Reshaping an antibody interface against a LuxR-type regulator

The starting design is an antibody Fv directed at a LuxR C-terminal-related transcriptional regulator from Streptomyces. It sits mainly along a loop near the target's N-terminus. All structures here are models, and every verdict on binding comes from computation rather than experiment.

Target sequence: MDGGATVGPDPRPVVADPLSRREREVAALGAKGMTNRQAASVLGLSPRTADAPVASILSKLGFSCRAQIAAWWAATRPSSPGVGN

Starting design: VH: DVQLQESGPSLVKPSQTLSLTCSVTGDSVSTNIWSWIRKFPGNRLEYMGYVKDDGSTYYNPSLKSRISITRDTSKNQYYLDLNSVTTEDTATYYCANWAMDYWGQGTLVTVSA VL: DIVLTQSPATLSVTPGNSVSLSCRASQSVGSLLHWYQQKSHESPRLLIKAASTRESGIPSRFSGSGSGTDFTLSINSVETEDFGMYFCQQTKYLPLTFGGGTKLEIK

Modelled complex:
Amino acid sequence: MDGGATVGPDPRPVVADPLSRREREVAALGAKGMTNRQAASVLGLSPRTADAPVASILSKLGFSCRAQIAAWWAATRPSSPGVGN
Amino acid sequence: DVQLQESGPSLVKPSQTLSLTCSVTGDSVSTNIWSWIRKFPGNRLEYMGYVKDDGSTYYNPSLKSRISITRDTSKNQYYLDLNSVTTEDTATYYCANWAMDYWGQGTLVTVSA
Amino acid sequence: DIVLTQSPATLSVTPGNSVSLSCRASQSVGSLLHWYQQKSHESPRLLIKAASTRESGIPSRFSGSGSGTDFTLSINSVETEDFGMYFCQQTKYLPLTFGGGTKLEIK
Repeated sequence: MDGGATVGPDPRPVVADPLSRREREVAALGAKGMTNRQAASVLGLSPRTADAPVASILSKLGFSCRAQIAAWWAATRPSSPGVGN
Repeated sequence: DVQLQESGPSLVKPSQTLSLTCSVTGDSVSTNIWSWIRKFPGNRLEYMGYVKDDGSTYYNPSLKSRISITRDTSKNQYYLDLNSVTTEDTATYYCANWAMDYWGQGTLVTVSA
Repeated sequence: DIVLTQSPATLSVTPGNSVSLSCRASQSVGSLLHWYQQKSHESPRLLIKAASTRESGIPSRFSGSGSGTDFTLSINSVETEDFGMYFCQQTKYLPLTFGGGTKLEIK
């Protein structure tokens, strides 16, 4: 169905930022060049769970590698302002 | 094993506030992102909003200022308030986590005079 | 809002045959497109996340493909327990949006 509703100027959709506080911390440390283990050590996470936050971030953002997380972090600088409602 | 369960009234009169509770076990409302979704008659699903681990919220602009999502971390519950309801708010309401691999069973709320 | 258009609206199939369900997004959602099954009087059940990753416990006859704007859910050798509604959903943009659904029914 070809665009059933005619919509006037539509503000561009807001990109979802579903990262938890911990996941944002991990993303930030990774963007500074830390390995998963180094980030886990800084945050007090066990070595056995060092990869889990990165895997969750990749899944939530639809990325396949850490370089994409770092690029995303640099480009968006995620924040938590209570926008809008 | 994460479980969510909605509770609240099944009948609400127009102009009143629809208030629902989602009780969460097996995970914490303070460590994840928790959503409300509704399904209208005719199988249309609408994302209503969320509350994040830091307490911040998002509300679908289609609901404007009628919606509020809150939480009580001591009870491990989060809540939906929808003000000024009309018959068009009749739907099945679901709570779910962000990934939506866990959903409540759903509760039908009918808005009728 | 991102519009997800599912086709066909209804799909009748004889058990044992294979089907494909389409979901098209009004703009790119990357790989952040997910598939759900919902049977009568049940909650939605996540089948496929991020376009192609099967959720734990989902039979291997379900698979997903696509990226950007064009996505497909495939069911090989449909079984009688598979009939019901199928929805796609995107999580790239807020508000999260769902497709209108495809009803899979037994011929």

Numbering is sequential along each chain; binder residues are marked VH or VL, and unmarked residues belong to the target. In CDR-L3, VL K92 and VL L94 make backbone hydrogen bonds with A16 and V14, while VL Y93 lies along P13 to V15. VH I33 and VH W98 rest against P18. VH K52 bonds to the backbone of D17 and L19, VH D53 to that of R21, and VL S31 to that of G62. Each round is compared with the best design so far, the incumbent.

The first round combines VH W98Y with VL L94T and underperforms in silico. The tryptophan covered A16 and P18, and the leucine V14 and A16. Both replacements offer less nonpolar surface, a possible cause, but the variant cannot be placed reliably, so its contacts are unknown.

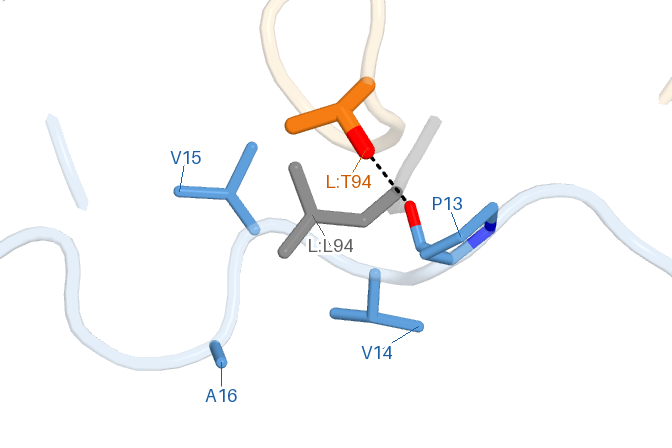
VL L94T beside target P13 to A16, with the old side chain gray, the new one orange and target residues blue. In every panel, a dashed line is a polar contact in that particular model; the text follows the consensus of the predictions, so the two can differ.

Round two applies VH I33V, VH W98Y and VL L94T, and predicted affinity rises. The pose shifts, and VH V33 touches K60 as well as P18. VH Y98 retains P18, while VL T94 keeps the backbone pairing and adds a hydrogen bond to the V14 backbone. VH N32 now bonds to S59, although the bonds from VH D53 to R21 and VL S31 to G62 disappear. Only the valine distinguishes this variant from the previous one, suggesting that its shorter side chain permits the new seating. This design becomes the incumbent.

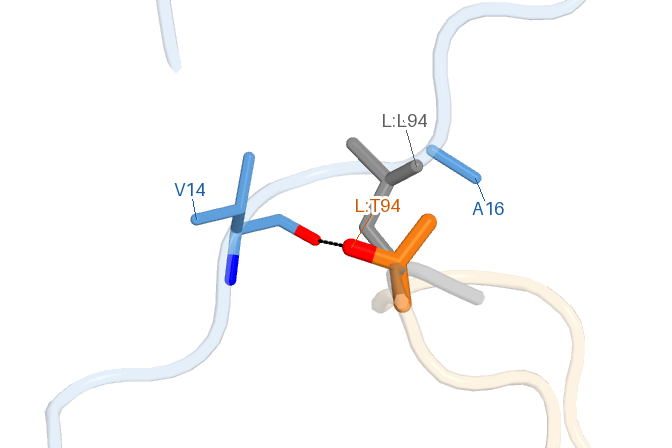
VL L94T with target V14 and A16.

Next, VH V33Y with VL T94V brings a large predicted loss. No trustworthy pose emerges. Tyrosine may crowd the space by P18 and K60, and valine lacks the hydroxyl with which threonine can bond to V14, but the two effects cannot be separated.

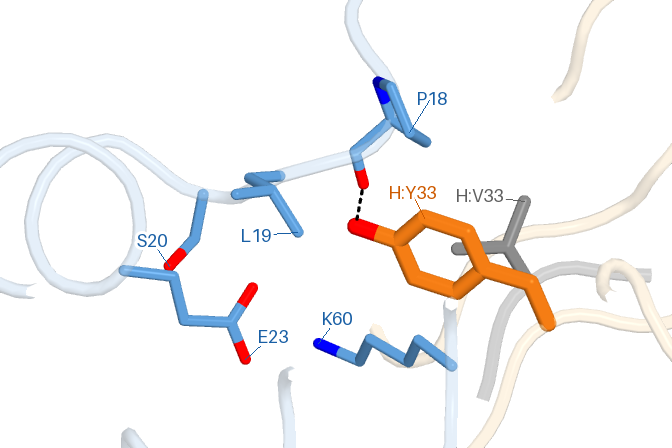
VH V33Y among target P18, L19, S20, E23 and K60.

In round four, VH Y50N and VH Y98M are predicted to impair binding severely. VH Y50 only grazed D17 and P18, whereas VH Y98 lay against P18. Aromatic rings pack well on proline, so losing that ring is a plausible cause, though the variant's placement is too uncertain to check.

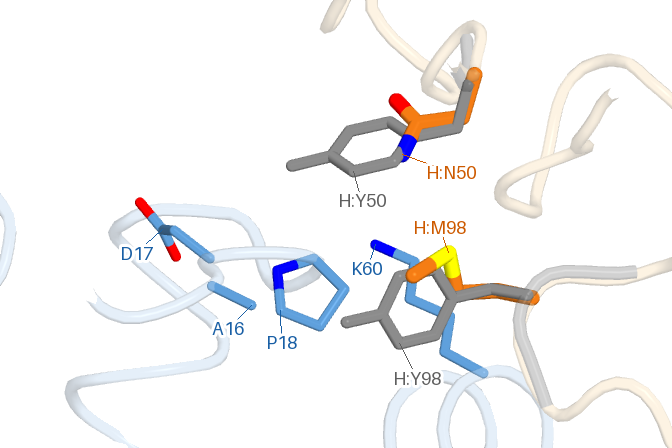
VH Y98M and VH Y50N laid onto the earlier pose, with target A16, D17, P18 and K60.

Round five introduces VH D27L, VH K52N and VH D53F, and predicted affinity falls sharply. VH D27 was peripheral, but VH K52 bonded to the D17 and L19 backbone, and VH D53 formed a salt bridge with K60 despite lying near the like-charged E23. Asparagine has less reach than lysine, and phenylalanine has no charge, which may explain why no convincing complex forms.

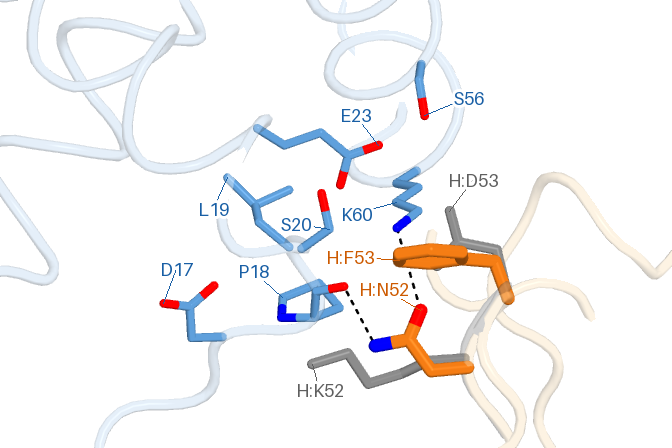
VH K52N and VH D53F with target D17 to S20, E23, S56 and K60.

Round six, VH V33I plus VL T53S, underperforms in silico. Isoleucine touches S20 instead of P18 and K60, and the serine loses the threonine's faint contact with Q68. The pose shifts, with VH D53 returning to R21 and VH N32 leaving S59 and K60. This partial reversal of round two supports the inference that valine favors the incumbent's seating, though the VL mutation may contribute.

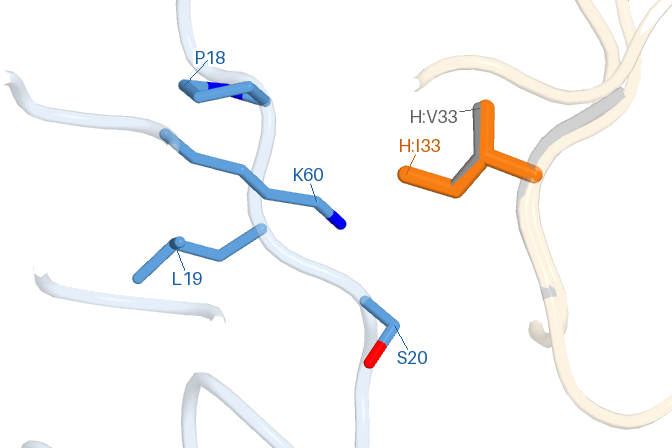
VH V33I with target P18, L19, S20 and K60, the old binder laid onto the new pose.

VH Y98S, alone in round seven, is predicted to be very harmful. The model finds no dependable pose. Here the loss belongs to one position, and serine is presumably too small to replace the ring against P18.

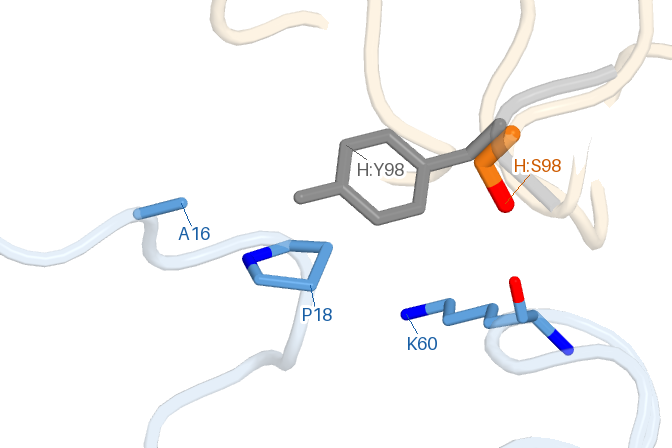
VH Y98S laid onto the earlier pose, with target A16, P18 and K60.

Round eight combines VH Y98Q, VH A99G and VL T94K, for a steep predicted loss. The mutations remove the ring at P18, the methyl group against L61 and the threonine beside V14. Any could matter, and the unresolved pose does not distinguish them.

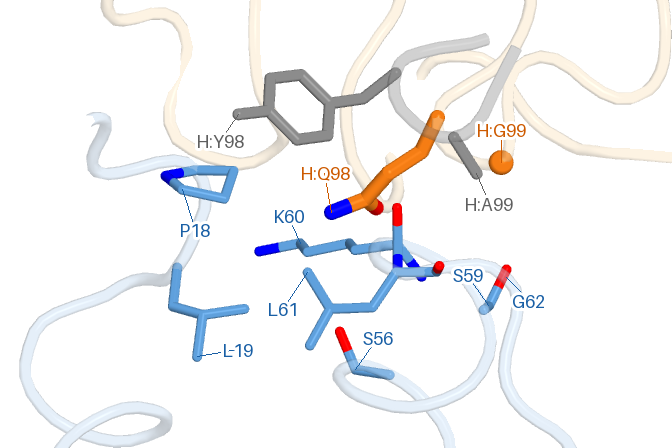
VH Y98Q and VH A99G laid onto the earlier pose, with target P18, L19, S56 and S59 to G62.

In round nine, VH D101S with VL T91S outperforms the incumbent in silico and replaces it. The aspartate's marginal contact with G62 vanishes, and VL S91 brushes A16 just as the threonine did. These contacts do not explain the gain, and neither mutation can be credited alone.

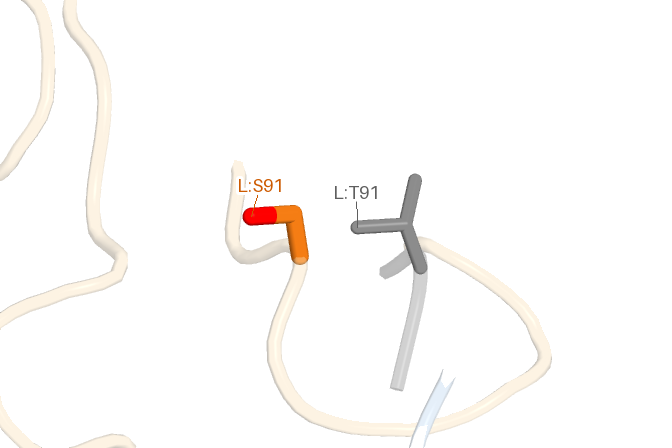
VL T91S, with no target residue close enough to be drawn.

VL L32I, in round ten, is predicted to be harmless but no improvement. Isoleucine meets W72 and A75 as leucine does in the incumbent, suggesting that this helical surface accepts either branching pattern. Leucine stays.

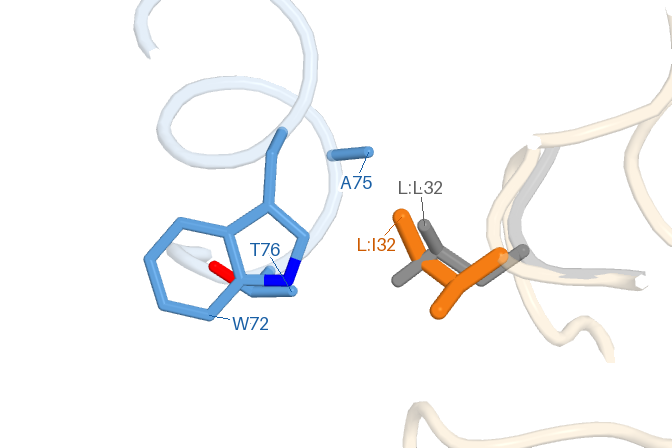
VL L32I with target W72, A75 and T76.

Round eleven makes VH Y59F and leaves predicted affinity essentially unchanged. Neither ring contacts the target consistently, so the hydroxyl appears to contribute little. The mutation is not kept.

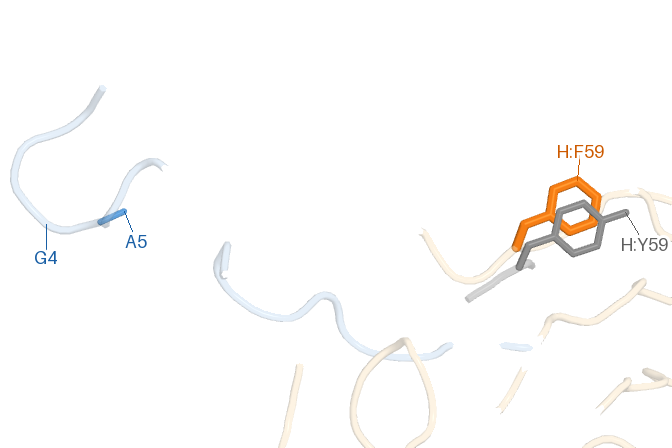
VH Y59F with target G4 and A5.

With VL L32V, round twelve performs on a par with the incumbent in silico. Valine trades W72 for T76 while keeping A75, and a salt bridge appears between VH K52 and D17. These changes may offset one another, and the incumbent stands.

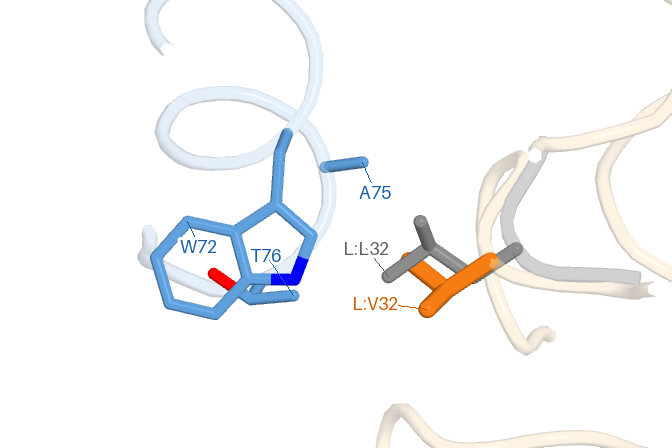
VL L32V with target W72, A75 and T76.

Round thirteen brings VH Y50F, VH Y98F and VL K92R, together predicted to be neutral. VH F50 still skims D17 and VH F98 still covers P18, suggesting that the ring there matters more than its hydroxyl. VL R92 preserves the backbone bond with A16 and adds a bond to the A75 backbone, without net benefit. None is carried forward.

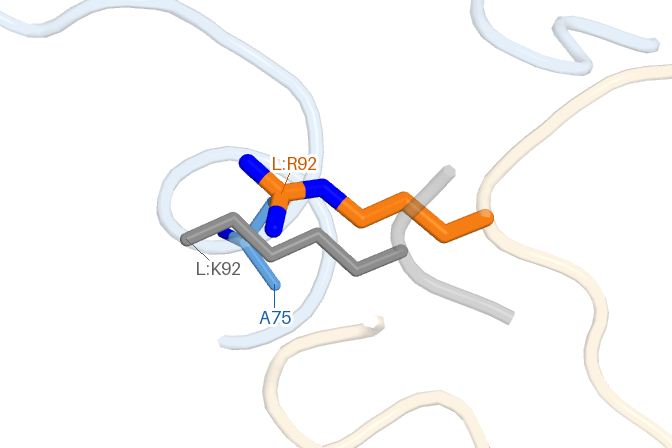
VL K92R with target A75.

In round fourteen, VH V33W, VH Y98K and VL Y93M are predicted to impair binding greatly. They put bulk beside P18 and K60, exchange the ring on P18 for a positive charge, and remove the ring along P13 to V15. With no credible pose, the loss cannot be apportioned.

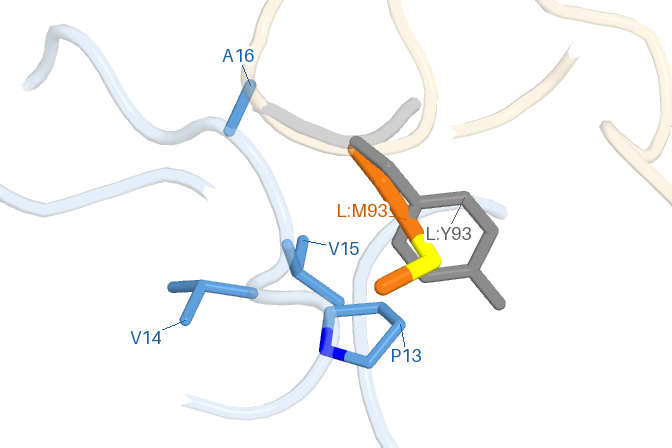
VL Y93M laid onto the earlier pose, with target P13 to A16.

VL G30A, in round fifteen, yields a predicted gain. Glycine made no lasting contact, whereas alanine's methyl group rests against A75. This small nonpolar contact probably accounts for the benefit, and the mutation is kept.

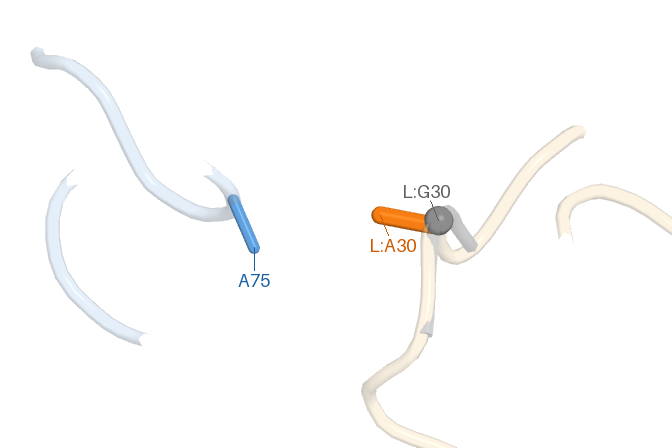
VL G30A with target A75.

That variant is the best overall, carrying VH I33V, VH W98Y, VH D101S, VL G30A, VL T91S and VL L94T. It far outperforms the start in silico, although confidence in its modelled interface is only moderate.

Final design: VH: DVQLQESGPSLVKPSQTLSLTCSVTGDSVSTNVWSWIRKFPGNRLEYMGYVKDDGSTYYNPSLKSRISITRDTSKNQYYLDLNSVTTEDTATYYCANYAMSYWGQGTLVTVSA VL: DIVLTQSPATLSVTPGNSVSLSCRASQSVASLLHWYQQKSHESPRLLIKAASTRESGIPSRFSGSGSGTDFTLSINSVETEDFGMYFCQQSKYTPLTFGGGTKLEIK

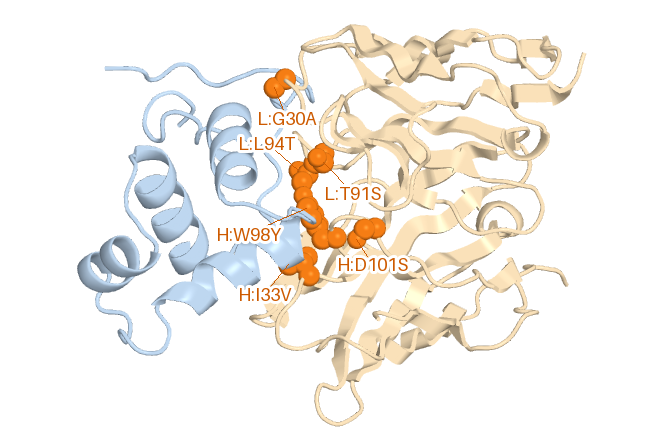
The final complex, target pale blue and binder pale orange, with side chains that differ from the start as orange spheres.

The predictions favor a binder that follows the P13 to L19 loop while reaching the neighboring helices. P18 is best served by an aromatic ring at VH 98 and a compact valine at VH 33, which also meets K60. Along the loop, the favored design pairs backbone through VL K92 and VL T94 and lays VL Y93 against P13 to V15. It keeps polar partners at VH N32 for S59, VH K52 for the L19 backbone and VH D53 for K60, though none was tested singly. Near W72 and A75, the models prefer alanine to glycine at VL 30 and accept leucine, isoleucine or valine at VL 32. The clearest thing to avoid is losing the ring at VH 98. Larger residues at VH 33, and replacement of the charged pair at VH 52 and VH 53, also accompany predicted losses, though only in combination with other mutations.